Biochemist: What is the target, and where does the binder sit?

Structural biologist: It is thymidylate synthase from the TACK group of archaea. A nanobody is modelled against a patch of helices, strands and loops. Every effect on binding described here, like every structure, comes from computation rather than experiment.

Biochemist: Numbering runs sequentially along each chain. The target is: MTRTKSIFLWFSVGGLGLRDLRILALIHGWYGKRIVKNIEKRAPDWSVKAAKLPSGLPPILDDTEEYVEGVLKQVDGEAVDLLLFLSEEASTAQLLPDLAEALGAEAVIAPADDYGWLPRGLERQLAEELRSLGVYAVFPRPFCSLSGGEHPAVREFCRRFGAPKLKIRLSGGVVEEVEVVRGAPCGSTHYMAEKLRGVKAEEAPHLAGLYTQLYPCLATHTHDPAIKSSCGTIHISGELAMKAVEKALKEAQTP

The starting nanobody is: EVQLVESGGGLVQPGGSLRLSCAASGFDFGSYWMSWVRQAPGKGLEWIGRIGRYGIENYNPSLKSLVTISRDNSKNTLYLQMNSLRAEDTATYYCARNKGFGGSRDLDVMDYWGQGTTVTVSS

Predicted complex (target, then binder):
Amino acid sequence: MTRTKSIFLWFSVGGLGLRDLRILALIHGWYGKRIVKNIEKRAPDWSVKAAKLPSGLPPILDDTEEYVEGVLKQVDGEAVDLLLFLSEEASTAQLLPDLAEALGAEAVIAPADDYGWLPRGLERQLAEELRSLGVYAVFPRPFCSLSGGEHPAVREFCRRFGAPKLKIRLSGGVVEEVEVVRGAPCGSTHYMAEKLRGVKAEEAPHLAGLYTQLYPCLATHTHDPAIKSSCGTIHISGELAMKAVEKALKEAQTP
Amino acid sequence: EVQLVESGGGLVQPGGSLRLSCAASGFDFGSYWMSWVRQAPGKGLEWIGRIGRYGIENYNPSLKSLVTISRDNSKNTLYLQMNSLRAEDTATYYCARNKGFGGSRDLDVMDYWGQGTTVTVSS
């Protein structure tokens, strides 16, 4: 007799001890390196590791096993809570469902700050495959538009990283201090916040948008971000920063 | 027909070691995450840990230093090595298959369970 013993008890996700969040970043290109560096700097209490995705994958990959094993050799053998899929090459997405399963990931964030990193058709395919595996997934466009999610790992990540959230202290109509409650994962929010010190309050929202959009150019010395293929995402980033400053100024002027 | 049969339980002295086995049949064992769970007398279920098809492991933090999970896919067998056993480790030990391909430690993702094997740690 085949016996199934269905026992309903819970280790709820609330019992995970969220200060123990284990994050693995799957990286291809420069984008992921900046993200990991900023997370390590701003959340040193989290366990954040990185593994490199292979280059030069065929457009259609018949068998992912060798490539999955190659990525797994770079990790410490512990399951992860959250995968950050930070690849600039769309072909690497073919590995993501198998990697998420192999790593025991409960959630994935796969941003597309550039359309070519994750075309919409590929995103829909990944979303369906990850859902069938029981893996929660979000696909922000851009990454800094993310403000939350249903999965606790994504919510915990978004306490510190995602859509900008600020507190501002004014002195004599001038920005004296900007506290970053939640910052863009790339680091643009912290850069912008530092540049706003000493700026007149009425000018701060516009300048926040400007500094946010200029950050990619100022942060890279090896290539020109002005040759961006997705101008829509950079405008969204600037708008989010401007709105975050507007909200913070309103709150600072209301005791 | 999915079957999981645990073995290797018994009486062991405090400080001792024990290795439990779980023989799996009726499914593609090598494709599934497998879990160990225990239940002490009069207490609820306690998840011990899990192991994936590539050998990625995840443990209950309170037990991590005391146990090791391994698998031999050529023998369709899951193992639990327990060291430095204490009276509080007295329990019935179950192996379980995690449903689907997702690697969650929630008990409700475990769709097939064995009958259990009893371990008694006593002087």
């Amino acid at each position: 007799m085949t016996r199934t013993k269905s026992i309903f008890l819970w280790f709820s996700v609330g019992g995970l001890g969220l200060r123990d969040l284990r994050i693995l970043a799957l990286i291809h290109g420069w984008y992921g390196k900046r993200i990991v560096k900023n997370i390590e700097k701003r959340a040193p209490d989290w366990s954040v590791k990185a593994a490199k995705l292979p280059s030069g994958l065929p457009p259609i990959l018949d068998d992912t096993e060798e490539y999955v094993e190659g990525v797994l050799k770079q990790v410490d053998g512990e399951a992860v809570d959250l995968l950050l899929f930070l690849s600039e090459e769309a072909s690497t997405a073919q590995l993501l469902p198998d990697l998420a399963e192999a790593l025991g990931a409960e959630a994935v964030i796969a941003p597309a700050d550039d359309y070519g990193w994750l075309p919409r058709g590929l995103e829909r395919q990944l979303a369906e495959e990850l859902r069938s595996l029981g893996v929660y997934a979000v696909f922000p466009r851009p990454f800094c538009s993310l403000s939350g999610g249903e999965h606790p790992a994504v919510r915990e990540f978004c306490r510190r990283f995602g859509a900008p959230k600020l507190k501002i202290r004014l002195s004599g109509g001038v920005v004296e201090e900007v506290e970053v409650v939640r910052g863009a994962p790339c680091g643009s929010t912290h850069y912008m916040a530092e540049k706003l010190r000493g700026v007149k309050a009425e000018e701060a929202p516009h300048l926040a948008g400007l500094y946010t959009q200029l950050y990619p150019c100022l942060a890279t010395h090896t290539h020109d971000p002005a040759i961006k293929s997705s101008c829509g995402t950079i405008h969204i980033s600037g708008e989010l920063a401007m709105k975050a400053v507007e909200k913070a100024l309103k709150e600072a002027q209301t005791p | 027909e999915v079957q999981l049969v645990e073995s290797g339980g018994g009486l062991v002295q405090p400080g001792g070691s024990l290795r439990l086995s779980c023989a799996a049949s009726g499914f593609d064992f090598g494709s599934y995450w497998m879990s160990w769970v225990r239940q002490a007398p009069g207490k609820g279920l306690e998840w011990i840990g899990r192991i994936g098809r590539y050998g990625i492991e995840n443990y209950n933090p309170s037990l991590k230093s005391l146990v090791t999970i391994s698998r031999d896919n050529s023998k369709n067998t899951l193992y639990l090595q327990m060291n430095s056993l204490r009276a509080e480790d007295t329990a019935t030990y179950y192996c379980a298959r995690n449903k689907g391909f997702g690697g969650s430690r929630d008990l409700d993702v475990m769709d097939y369970w064995g009958q259990g094997t009893t371990v008694t740690v006593s002087s």

What holds them together?

Structural biologist: Binder W33 hydrogen-bonds to target E101, Y54 rests against a helix at V68 and L72, and E57 pairs its backbone with G77 and A79. Each candidate is compared with its parent, the best design so far.

Biochemist: What does R105G do in the binder's CDR3?

Structural biologist: Predicted affinity is far lower. The arginine only grazes target F11 and E106, yet with glycine no reliable complex emerges. Those light contacts don't explain the loss; added loop flexibility might.

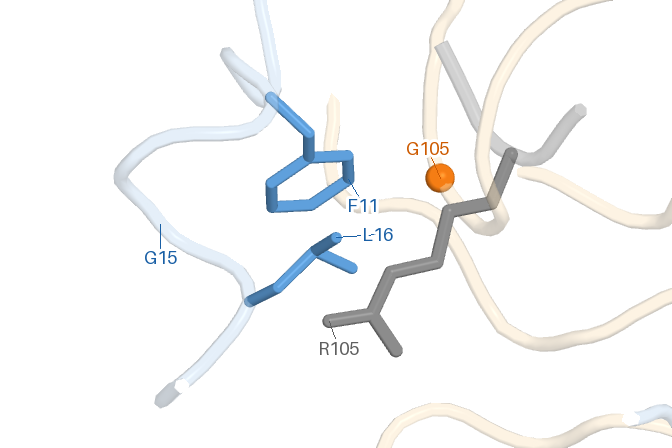
R105G overlaid on the parent's pose near target F11, G15 and L16, with the old side chain gray, the new orange and target residues blue. In every panel, a dashed line is a polar contact in that particular model; a bond that most other predictions lack is treated as absent in the text.

Biochemist: And R50L with N58F, in CDR2?

Structural biologist: The pair is predicted to be strongly deleterious. R50 brushes target A79 and G104, while N58 rests on A79. With both hydrophobic, the binder's placement becomes uncertain, and neither mutation can be blamed separately.

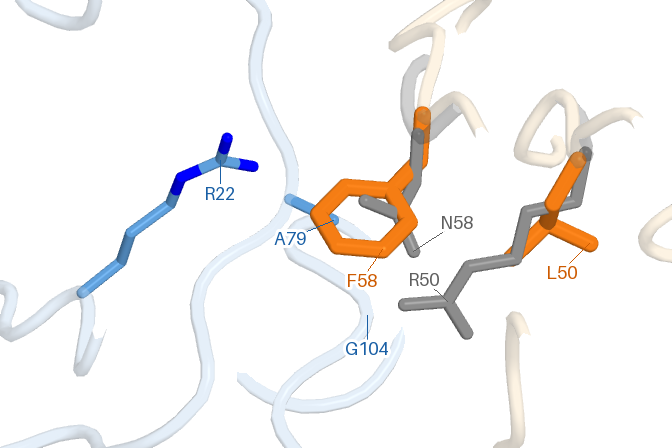
R50L and N58F overlaid on the parent's pose near target R22, A79 and G104.

Biochemist: What about D108N in CDR3?

Structural biologist: It is predicted to be neutral. The binder shifts, but either side chain only skims target F8, so this charge seems dispensable.

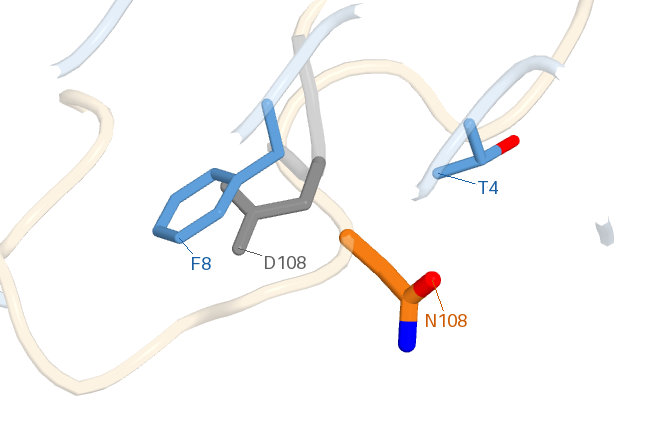
D108N beside target T4 and F8.

Biochemist: How does R53H fare in CDR2?

Structural biologist: Predicted affinity is much lower. R53 forms a salt bridge with target E101, which the shorter, mostly uncharged histidine probably cannot reproduce. No convincing complex remains.

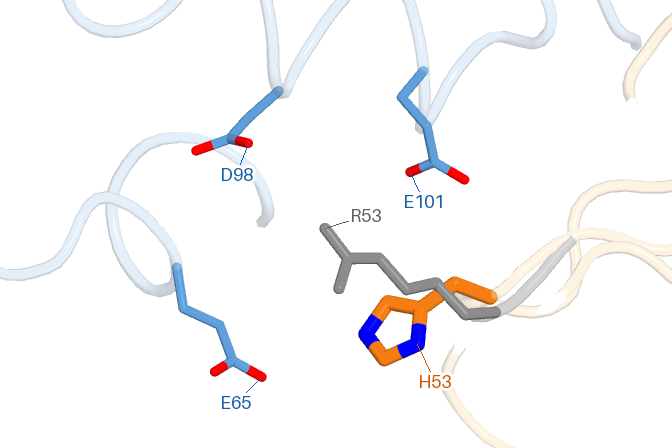
R53H overlaid on the parent's pose near target E65, D98 and E101.

Biochemist: And R53N together with D111N in CDR3?

Structural biologist: That is predicted to be severely deleterious, with no dependable placement. D111 has no lasting target contact, so losing the bridge to target E101 is a plausible cause, though D111N could contribute.

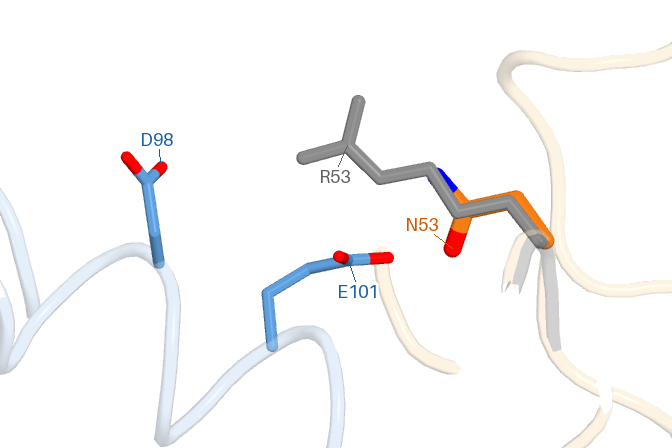
R53N overlaid on the parent's pose near target D98 and E101.

Biochemist: What happens with D106W in CDR3?

Structural biologist: Predicted affinity is sharply lower, and the binding mode is unresolved. D106 makes no persistent target contact, so the contacts offer no explanation. Perhaps bulky tryptophan disturbs the loop.

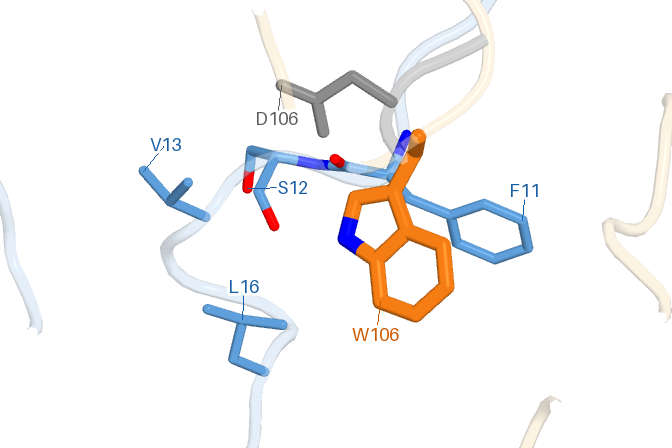
D106W overlaid on the parent's pose near target F11, S12, V13 and L16.

Biochemist: And F101P, in the same loop?

Structural biologist: Predicted affinity is higher, making this the parent. Proline keeps phenylalanine's packing against target E101 and L133 and adds G104. The backbones of binder G103 and S104 now hydrogen-bond to target E106, and binder R105 settles against W10. Proline restricts the backbone, which may favor this loop shape.

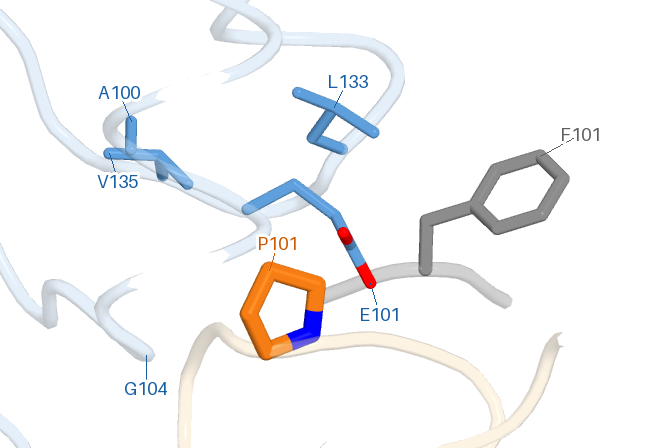
F101P near target E101, G104 and L133, with the old binder overlaid on the new pose.

Biochemist: What does N58M do?

Structural biologist: It is predicted to be highly deleterious. Asparagine lies against target A79, whereas methionine leaves no trustworthy complex. Along with the candidate containing N58F, this suggests that large hydrophobic side chains fit poorly here.

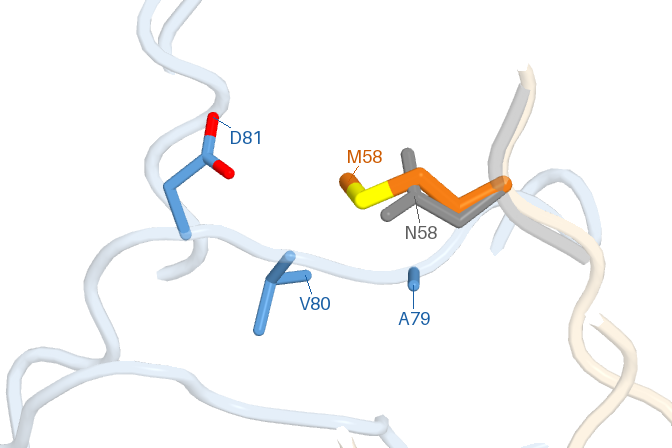
N58M overlaid on the parent's pose near target A79, V80 and D81.

Biochemist: How about R50Y with R53G?

Structural biologist: Predicted affinity is far lower, with no clear placement. In this parent, R50 hydrogen-bonds to the backbone of target G104 and forms a salt bridge with E106, while R53 only brushes E101. Tyrosine cannot keep that bridge, but either mutation could be responsible.

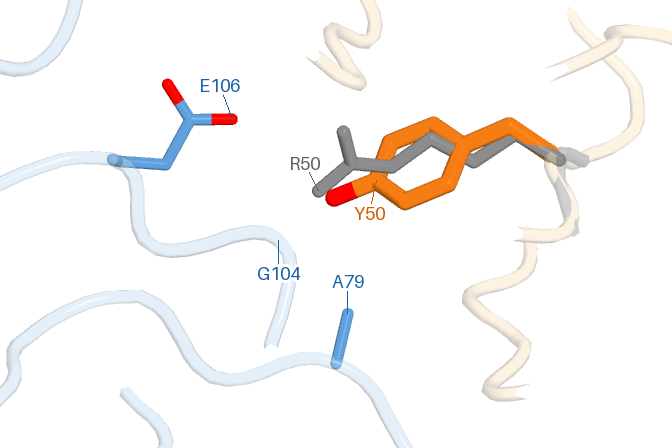
R50Y overlaid on the parent's pose near target A79, G104 and E106.

Biochemist: And E57S in CDR2?

Structural biologist: This mutation is predicted to be beneficial and is carried forward. The binder shifts, but the backbone hydrogen bonds to target G77 and A79 persist, so they don't explain the gain. Removing negative charge near target E78 might help.

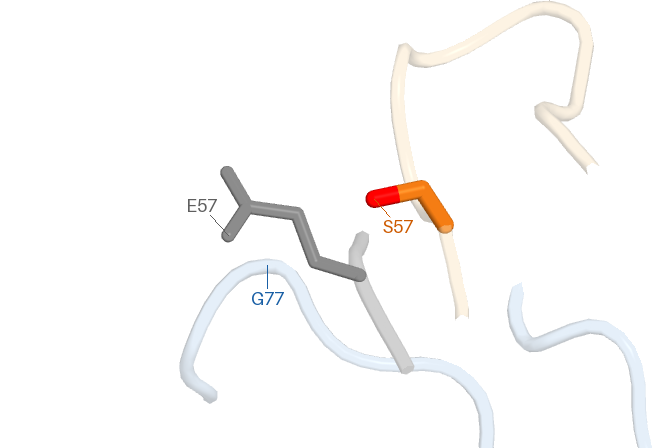
E57S beside target G77.

Biochemist: What about G102R in CDR3?

Structural biologist: Predicted affinity is lower. Glycine lightly touches target residues including E106 and G134, and arginine packs against those two. The binder moves, gaining contacts with target I7 and F8, but E106 loses its salt bridge with binder R50 and a hydrogen bond from S104. Those losses may outweigh the packing.

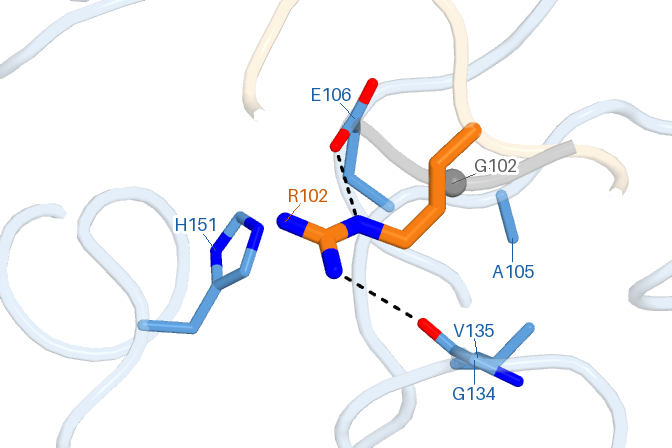
G102R near target E106, G134 and V135, with the old binder overlaid on the new pose.

Biochemist: And G55Y in CDR2?

Structural biologist: Predicted affinity is essentially unchanged, so the parent stays. Despite a shift in pose, tyrosine merely grazes target G77, as glycine does; its ring apparently finds little to grip.

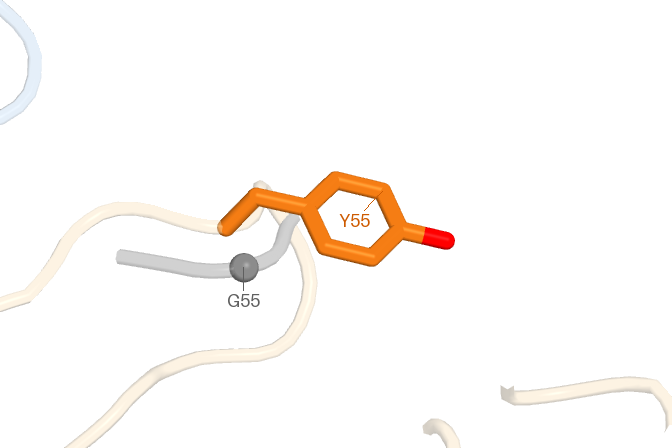
G55Y, with no target residue close enough to draw.

Biochemist: What about N58D combined with G102R?

Structural biologist: Together they are predicted to be beneficial, and both enter the parent. D58 keeps the contact with target A79 and adds salt bridges to R19 and R22. R102 forms a salt bridge with target E106, which loses its bonds to binder R50 and S104. As the binder shifts, framework L45 gains packing against target V13, and W47 against W10 and S12. Since G102R alone hurts the same parent, N58D probably drives the gain or makes the arginine useful.

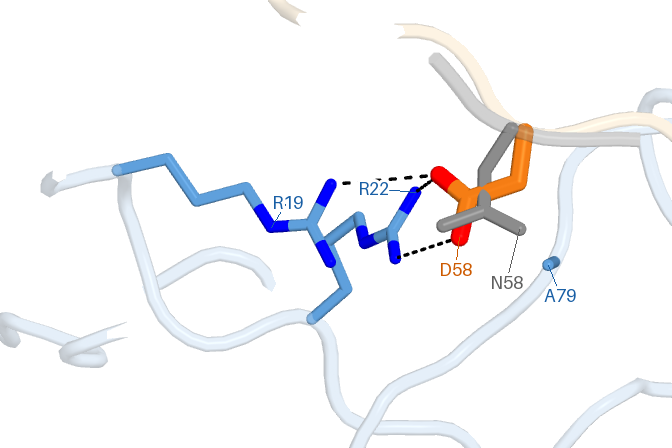
N58D beside target R19, R22 and A79.

Biochemist: How does D58E fare with S104T in CDR3?

Structural biologist: This candidate has lower predicted affinity. Glutamate retains both salt bridges, but threonine lacks serine's hydrogen bond to the backbone of target F11. The binder moves, with L45 trading target V13 for I7 and W47 losing S12. The longer acid, the branched threonine or both could be at fault.

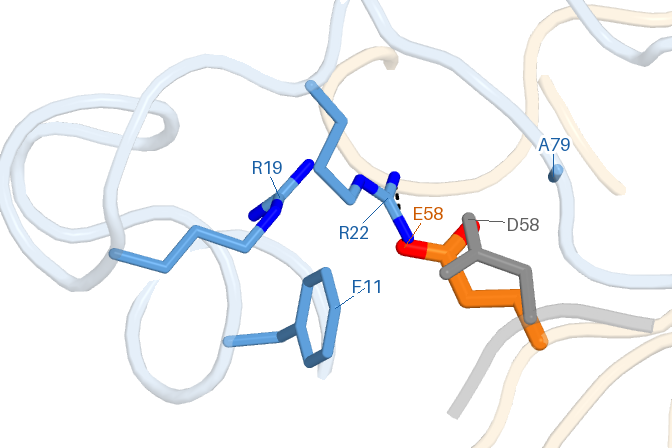
D58E beside target F11, R19, R22 and A79.

Biochemist: And R53T?

Structural biologist: Predicted affinity is much lower, and no reliable complex forms. R53 hardly touches target E101 in this parent, so a lost salt bridge cannot be the whole story at this position. Longer-range attraction or support for CDR2 may matter.

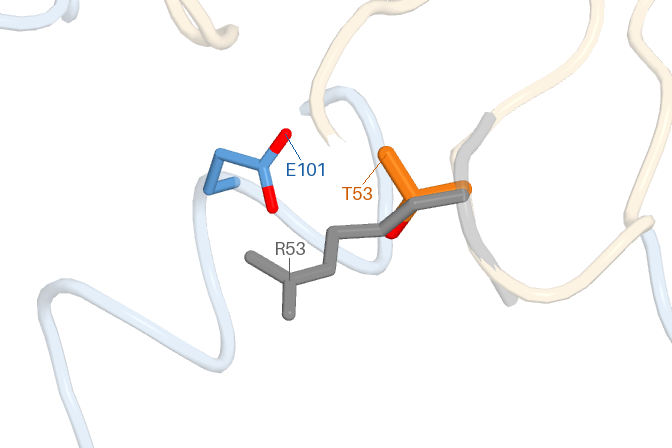
R53T overlaid on the parent's pose near target E101.

Biochemist: Which candidate comes out best overall?

Structural biologist: The one carrying E57S, N58D, F101P and G102R, with a confidently modelled interface and far higher predicted affinity than the start: EVQLVESGGGLVQPGGSLRLSCAASGFDFGSYWMSWVRQAPGKGLEWIGRIGRYGISDYNPSLKSLVTISRDNSKNTLYLQMNSLRAEDTATYYCARNKGPRGSRDLDVMDYWGQGTTVTVSS

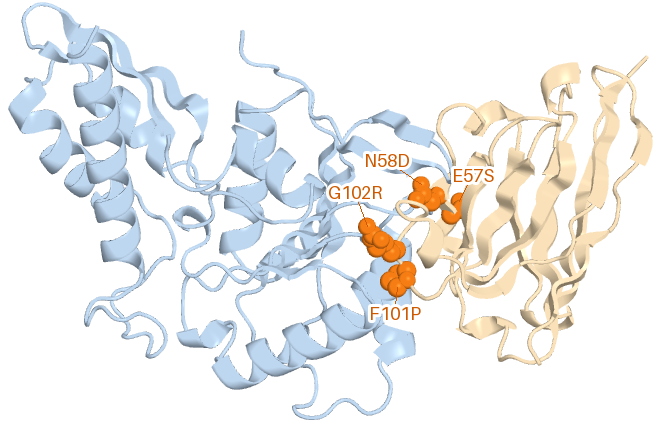
The final complex, with the target pale blue, the binder pale orange and side chains that differ from the start as orange spheres.

Biochemist: So what does this target want from a binder?

Structural biologist: The predictions favor aromatic and hydrophobic packing from binder W33, W47, Y54 and I56, although no candidate varies these. Around them, they favor complementary charges: aspartate at 58 facing target R19 and R22 and, in its company, arginine at 102 facing E106. Serine suits binder position 57 and proline suits 101, while S104 and R105 hydrogen-bond to the backbone of a target strand.

They also favor keeping the binder's arginines at 53 and 105, and less certainly at 50. They argue against large hydrophobic residues at 58, tryptophan at 106, and assuming that a residue with little target contact is free to change.